An arginine on an exposed loop, with a second arginine right beside it, is the most distinctive residue of this site. The target is a BLUF domain-containing protein from Brevundimonas sp., and the binder is a 64-residue minibinder. Every structure here is a prediction, and every verdict on binding is inferred from those structures rather than measured.

Target sequence: MLERLVYVSTAARRQDLAGQAAAIAEEARTRNLEKGIGGALVAHDGHFVQALEGERPGLDQLLKRLEDDPRHYDLVLVDRWRVEERLFAGWAMAGVAMDAATRAGLDALIADRTLDPRPLVETLRGRAVPMSGTATYSAAAE

Starting binder: MSEEARDELKHVFLAQFNLEKNGIKVGEKQKKKRMDVIKDIMKDLNVSEEEVKELYFKTLKDFQ

A model of the two together, with the target as the first chain:
């Protein structure tokens, strides 16, 4: 049974959030491929937001690992639902190219983690990009 | 306390207050992780328990 979920967590430290996100994503990509998990990760305003999809057993194992990860705390599963097809096919862990609409959606969800996250997930997918390991990168091709 | 310590601690408190405002409960493991983060900030940035408590209540008052 294919599922999709969104969670929001608080970054343990505010410094170098972009670098922290890149490190998390790099570690996640191999495991996600092995477990058939896809998704996106974005760091914003001292928080991590992830949209993830896959089979329930793999998602359950991933959530347990996230609960133990010391790089964040106050992990909140915003919602989890059944889906018929993948949205992040080909993305073991995408980054997100920020724009005004994405920032607004992230601000809203961070402020109220009970909101319906599905519109934001569509926005994140539309802005999916490869995640770089450098926090200072600004090249247009990446 | 330094400006960096103030920023780090206020982030922890404001994030917590936001969850509480929205009626979101987090598990005991996550609460422990939050406390560990506060302790790490105190150690790394040389902040006393008294300074933490003062900032907590000031931040709470301003949040309300």
């Amino acid at each position: 049974m294919l599922e999709r979920l969104v969670y929001v967590s608080t970054a343990a430290r505010r410094q170098d959030l972009a670098g922290q996100a890149a490190a998390i994503a790099e570690e996640a990509r191999t495991r996600n491929l092995e477990k058939g998990i896809g998704g996106a990760l974005v760091a914003h305003d001292g928080h991590f937001v992830q949209a993830l999809e896959g089979e329930r057993p793999g998602l359950d194992q991933l959530l347990k690992r996230l609960e133990d990860d010391p790089r964040h705390y106050d992990l909140v599963l915003v919602d989890r639902w059944r889906v018929e097809e993948r949205l992040f096919a080909g993305w073991a862990m995408a980054g997100v190219a920020m724009d005004a609409a994405t920032r607004a959606g992230l601000d809203a969800l961070i402020a109220d983690r009970t909101l319906d996250p599905r519109p934001l997930v569509e926005t994140l997918r539309g802005r999916a990009v490869p995640m770089s390991g450098t926090a200072t990168y600004s090249a247009a091709a990446e | 306390m330094s400006e960096e310590a103030r920023d780090e601690l206020k982030h922890v408190f404001l994030a917590q207050f936001n969850l509480e405002k929205n009626g979101i409960k987090v598990g005991e493991k996550q609460k422990k992780k939050r406390m560990d983060v506060i302790k790490d900030i105190m150690k790394d940035l040389n902040v006393s328990e008294e300074e933490v408590k003062e900032l907590y209540f000031k931040t709470l008052k301003d949040f309300q």

The arginines are the target's R13 and R14. The binder's first helix runs past them toward the target's T10, H47 and R113, and a connecting loop lies against target V76. The second helix covers the target's E67 to D74 stretch and returns to R13. Each design below is compared with the parent, meaning the best binder so far, and all substitutions are in the binder.

The first design, E8L, ranks far worse than the starting binder. In the first helix, E8 lies against the target's R13 and R14 and hydrogen-bonds to the R14 backbone. With leucine there, the binder cannot be placed on the target with confidence. Leucine has neither a negative charge to complement the arginines nor a side-chain acceptor for the backbone, which probably explains the loss.

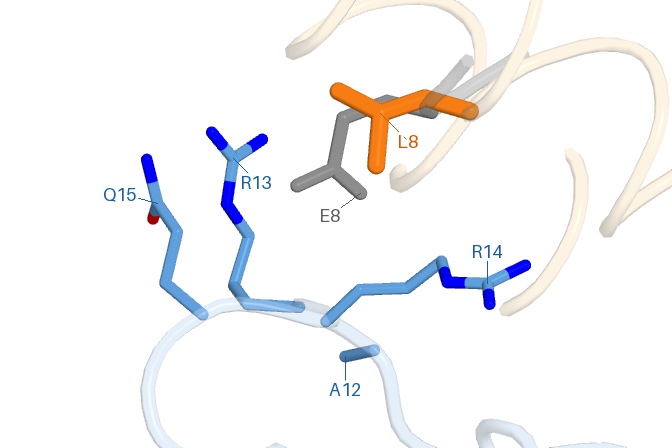
E8L beside target A12, R13, R14 and Q15, with the old side chain in gray, the new one in orange and the target's residues in blue. Here and below, any dashes link polar atoms that lie close in one sampled model; the text counts only contacts that most of the models share.

A15S is far superior by the score and becomes the parent. A15, further along the first helix, only grazes the target's T10 and H47. Serine hydrogen-bonds to both and to target R113. The likely lesson is that a small side chain facing polar groups can gain a lot from a hydroxyl, which supplies bonding with very little added bulk.

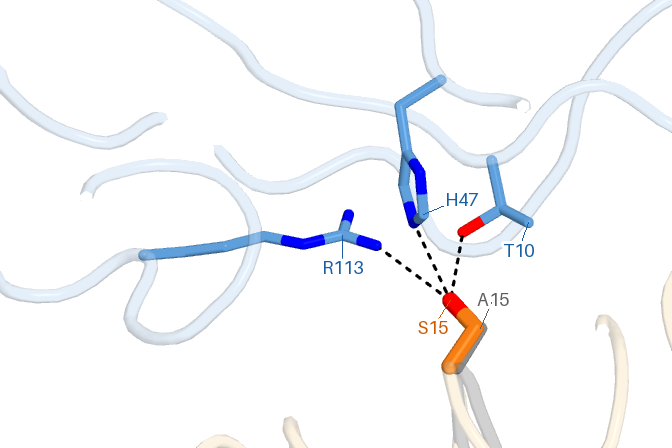
A15S with target T10, H47 and R113.

K33Y ranks far worse. From the second helix, K33 hydrogen-bonds to the backbone of the target's E67, D69 and H72 and rests on Y73. Tyrosine trades all this for packing and a backbone bond at target D68, while binder Q30 picks up contact with Y73. A flexible lysine can present its charged amine to several carbonyls at once, and a rigid ring with one hydroxyl appears to be a poor replacement.

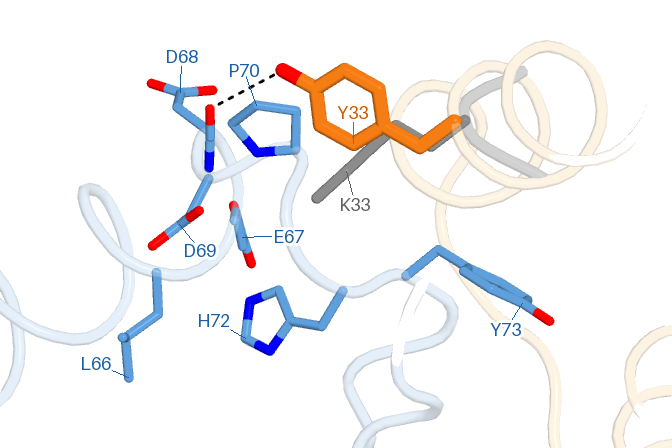
K33Y with the target's L66 to P70 stretch, H72 and Y73.

With D7E, the ranking is essentially unchanged, and the parent stays. Either acid at this first-helix position merely brushes target R14, so the extra methylene finds nothing new to do.

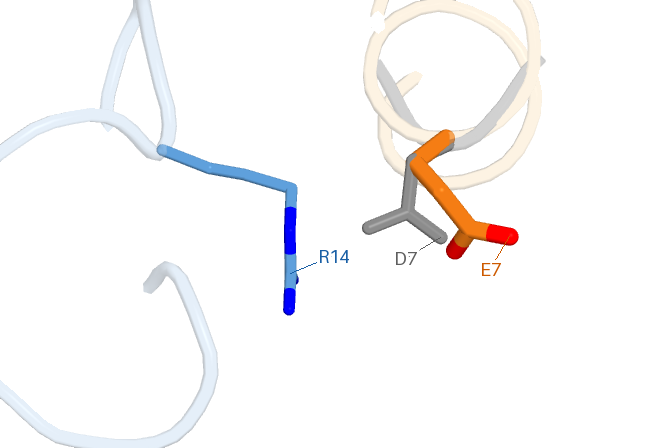
D7E near target R14.

Pairing D7E with S15T gives a design that is inferior by the score. E7 again hardly reaches target R14. T15 keeps the hydrogen bond to target H47, but only packs against T10 and loses the bond to R113. Since D7E is neutral alone, threonine is the probable cause. Its extra methyl may keep the hydroxyl from adopting the orientation that serine finds.

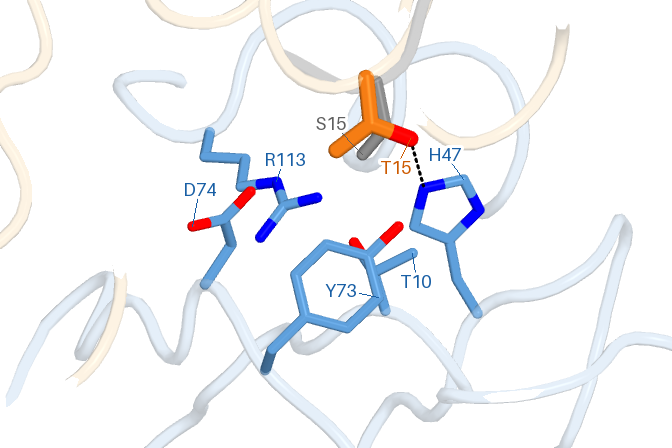
S15T with target T10, H47, Y73, D74 and R113.

I24E with V26S, both in the connecting loop, ranks worse. I24 lies against the target's V76, R113 and T114, whereas glutamate holds no lasting contact, despite the arginine nearby. V26 packs against target D74, which serine scarcely reaches. The changes spread to the first helix: binder S15 exchanges its bonds to target H47 and R113 for one to D74, and binder L19 leaves R113. The loop seems to need nonpolar packing, though the cost cannot be divided between the two substitutions.

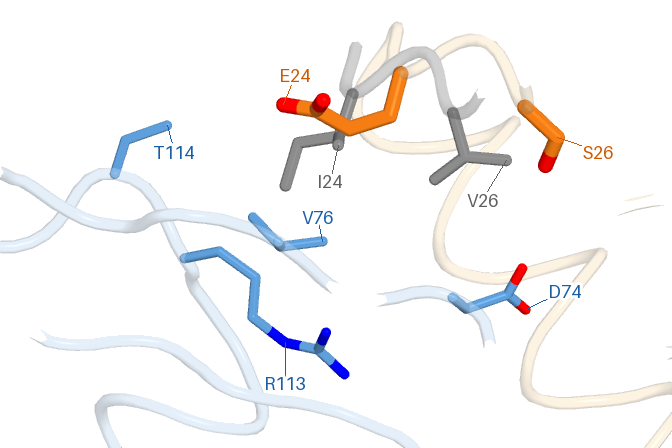
I24E and V26S with target D74, V76, R113 and T114.

The combination of N22K, I24V and V37T ranks better, and all three are carried forward. At the end of the first helix, K22 gives up the asparagine's bond to the target's A111 backbone but stays against D112, where a positive charge is plausibly welcome. V24 keeps only the contact with target V76. T37, in the second helix, sits on the target's A12 and Y73 just as the similarly shaped valine does. Elsewhere, binder N18 gains packing on target A111, and binder S15 loses its bond to R113. These contacts do not clearly explain the gain, and no single substitution can claim it.

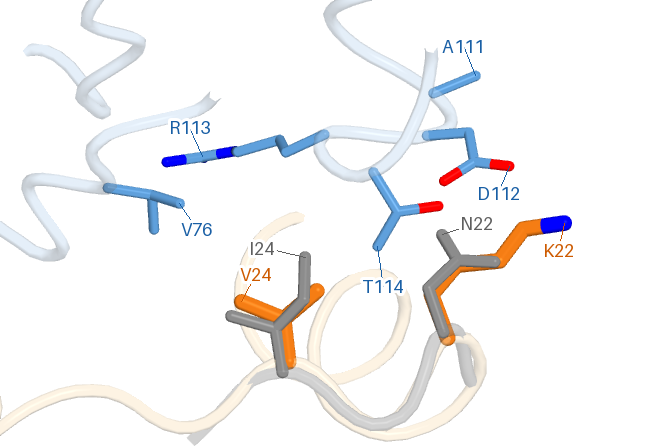
N22K and I24V with target V76, A111, D112, R113 and T114.

E8I plus R34K is far inferior by the score. In this parent, E8 has a salt bridge to target R13 as well as its backbone bond to R14. R34, in the second helix, lies on target Y73 and forms a salt bridge with D74. The variant has no reliable predicted placement. Losing the glutamate could be enough, given E8L, so this says little about whether lysine can serve at 34.

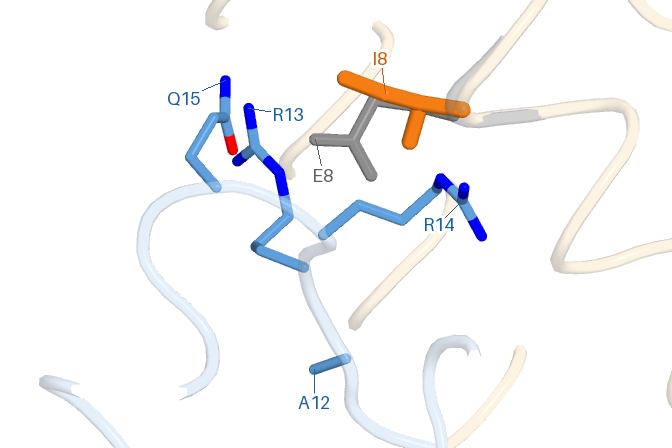
E8I, with the variant laid onto the earlier design's pose, beside target A12, R13, R14 and Q15.

E8L together with L19A ranks far worse, and here too the binder's position is uncertain. Leucine removes the acid facing the target's R13 and R14, while alanine shortens a first-helix side chain that lies across target D74 and R113. E8L already has this effect alone in the starting binder, so any cost of L19A is hidden.

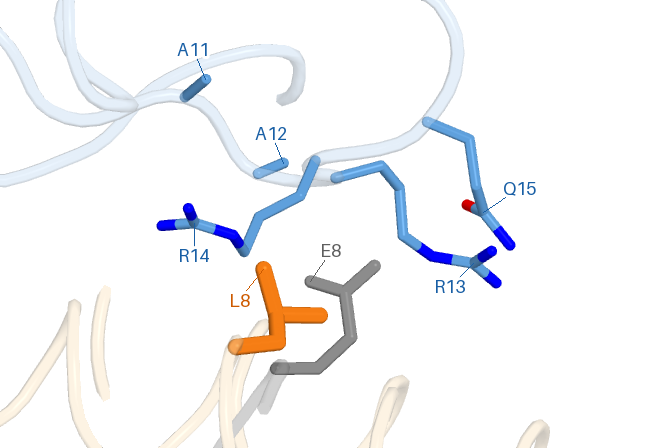
E8L with target A11, A12, R13, R14 and Q15.

L45F leaves the score about level and is not kept. Leucine and phenylalanine at this second-helix position both just skim target R13. Binder S15 regains its bond to target R113 and the backbone of binder D40 bonds to R13, but binder E8 loses its salt bridge. The ring itself adds no real packing on the target.

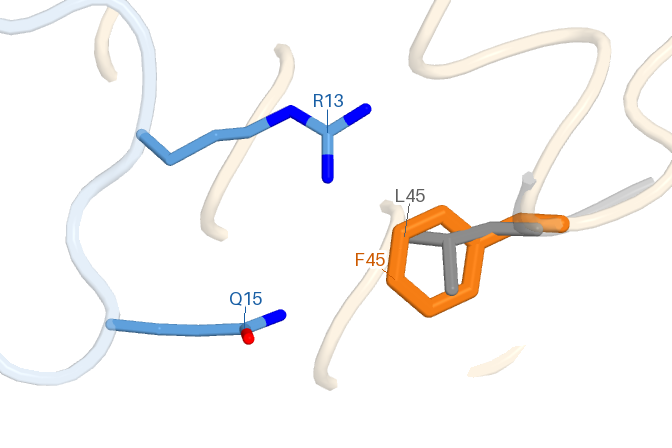
L45F near target R13 and Q15.

The design carrying E4D, K22A and R34Y ranks far worse. D4, early in the first helix, preserves the hydrogen bond to target Q15, while A22 loses touch with target D112. Y34 packs on the target's Y73 and D74, but offers D74 a neutral hydrogen bond in place of a salt bridge. Binder H11 also loses its bonds to target R14 and the G46 backbone, bonding to the A11 backbone instead. Removing positive charges next to target aspartates is a reasonable explanation, although none of these substitutions is tested alone.

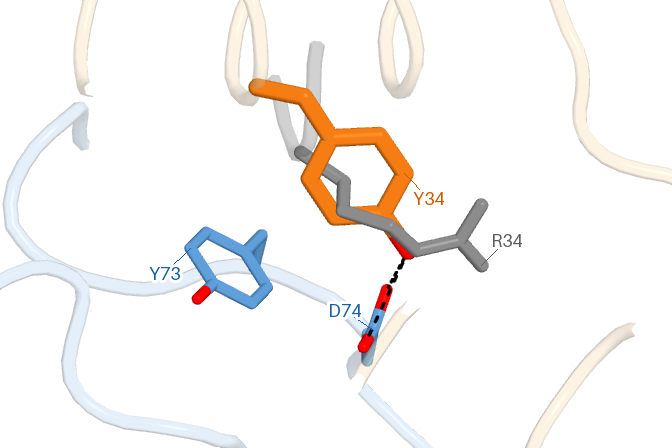
R34Y with target Y73 and D74.

L19Y, K22E and K33M together are far inferior by the score. Y19 makes more contacts than leucine, adding hydrogen bonds to the target's T10, R113 and D74 backbone, and packing on V76. However, E22 puts a negative charge close to target D112, and M33 only rests on D69, with none of the lysine's backbone bonds. Charge repulsion and the missing amine, which echoes K33Y, may outweigh anything the tyrosine offers. Its own effect remains unknown.

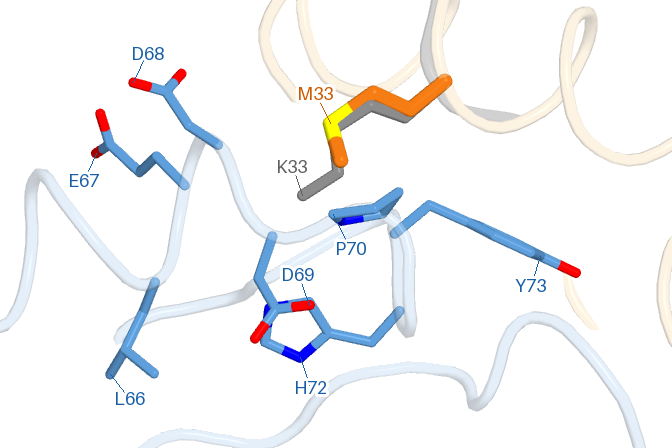
K33M with target L66 to P70, H72 and Y73.

K22P ranks worse. Lysine lies against target D112, whereas proline only grazes T114. Binder N18 loses its bonds to the backbone of target I110 and A111, and binder S15 loses its bond to T10, although binder K21 now reaches the A111 backbone. Proline lacks a backbone NH and may distort the end of the helix, which would explain why its neighbors shift.

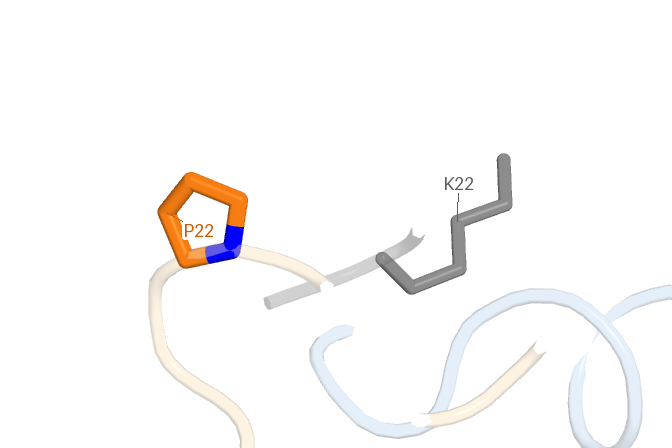
K22P, with the old binder laid onto the new pose and no target residue close enough to be drawn.

K31E with M35L ranks better and is adopted as the parent. Neither second-helix position has a lasting contact with the target, before or after. Binder S15 gains packing on target T10 and bonds to D74 instead of H47, while binder N18 loses some contact with target I110 and A111. The contacts offer no clear reason for the improvement, which may come indirectly through the helix's stability or position.

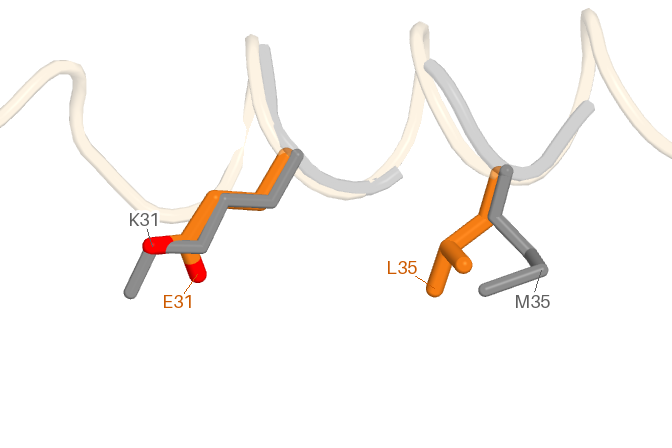
K31E and M35L, with no target residue close enough to be drawn.

E8K combined with N18D ranks far worse, and the prediction settles on no dependable binding arrangement. Lysine puts a positive charge where the glutamate pairs with target R13 and bonds to the R14 backbone. Aspartate removes the amide with which N18, in the first helix, bonds to the target's A111 backbone. Both could hurt, but the result matches every other design that lacks E8.

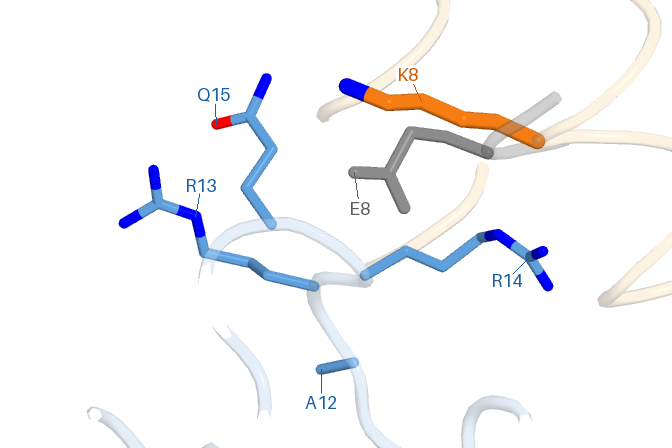
E8K with target A12, R13, R14 and Q15.

T37V with D40Y is far inferior by the score. V37 sits on the target's A12 and Y73 as threonine does, and Y40, like the aspartate before it, hardly meets target R13. Binder S15 switches from target D74 back to H47, binder K29 loses packing on E67, and binder E4 gains a salt bridge to R13. These small shifts do not account for so large a drop. Losing an acid near R13 could matter, but so could losing the hydroxyl at 37.

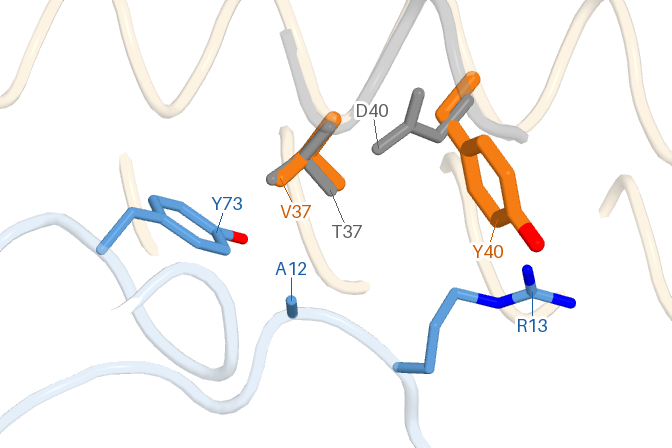
T37V and D40Y with target A12, R13 and Y73.

The best design overall is therefore the one made by K31E and M35L, which also carries A15S, N22K, I24V and V37T. It ranks far better than the starting binder, and its interface is predicted with confidence.

Final binder: MSEEARDELKHVFLSQFNLEKKGVKVGEKQEKKRLDTIKDIMKDLNVSEEEVKELYFKTLKDFQ

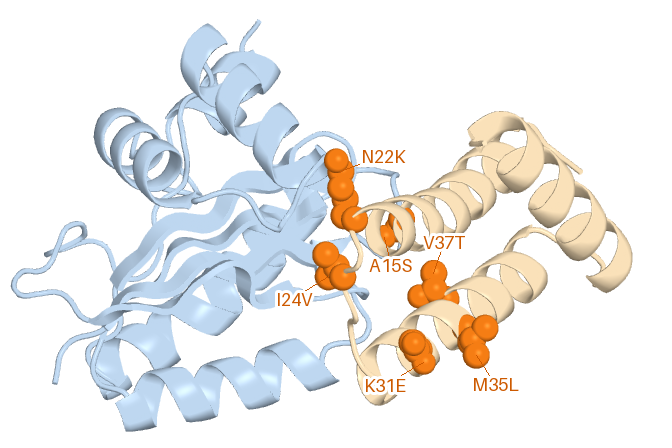
The whole final complex, with the target in pale blue, the binder in pale orange and the side chains that differ from the start as orange spheres.

Against this target, the predictions most clearly favor three binder side chains: glutamate at 8 for the target's R13 and R14, lysine at 33 for the backbone carbonyls from L66 to H72, and serine at 15 for the polar patch around T10. The serine's partners vary between models, but it is preferred to alanine and apparently to threonine.

With less direct evidence, the predictions favor arginine at binder position 34 for target D74, lysine at 22 beside target D112, and nonpolar side chains at 24 and 26 against target V76 and D74. The binder's H11, N18, L19, Q30, T37 and D44 fill out the modelled interface, though their individual worth is untested. Binder positions 7 and 45 tolerate the similar side chains tried there, without gain.

The predictions argue against nonpolar or positive residues at binder position 8, losing the amine at 33, proline or probably an acid at 22, and making both 24 and 26 polar. The common thread is to face the target's arginine loop with negative charge and its acidic, carbonyl-rich stretch with positive charge.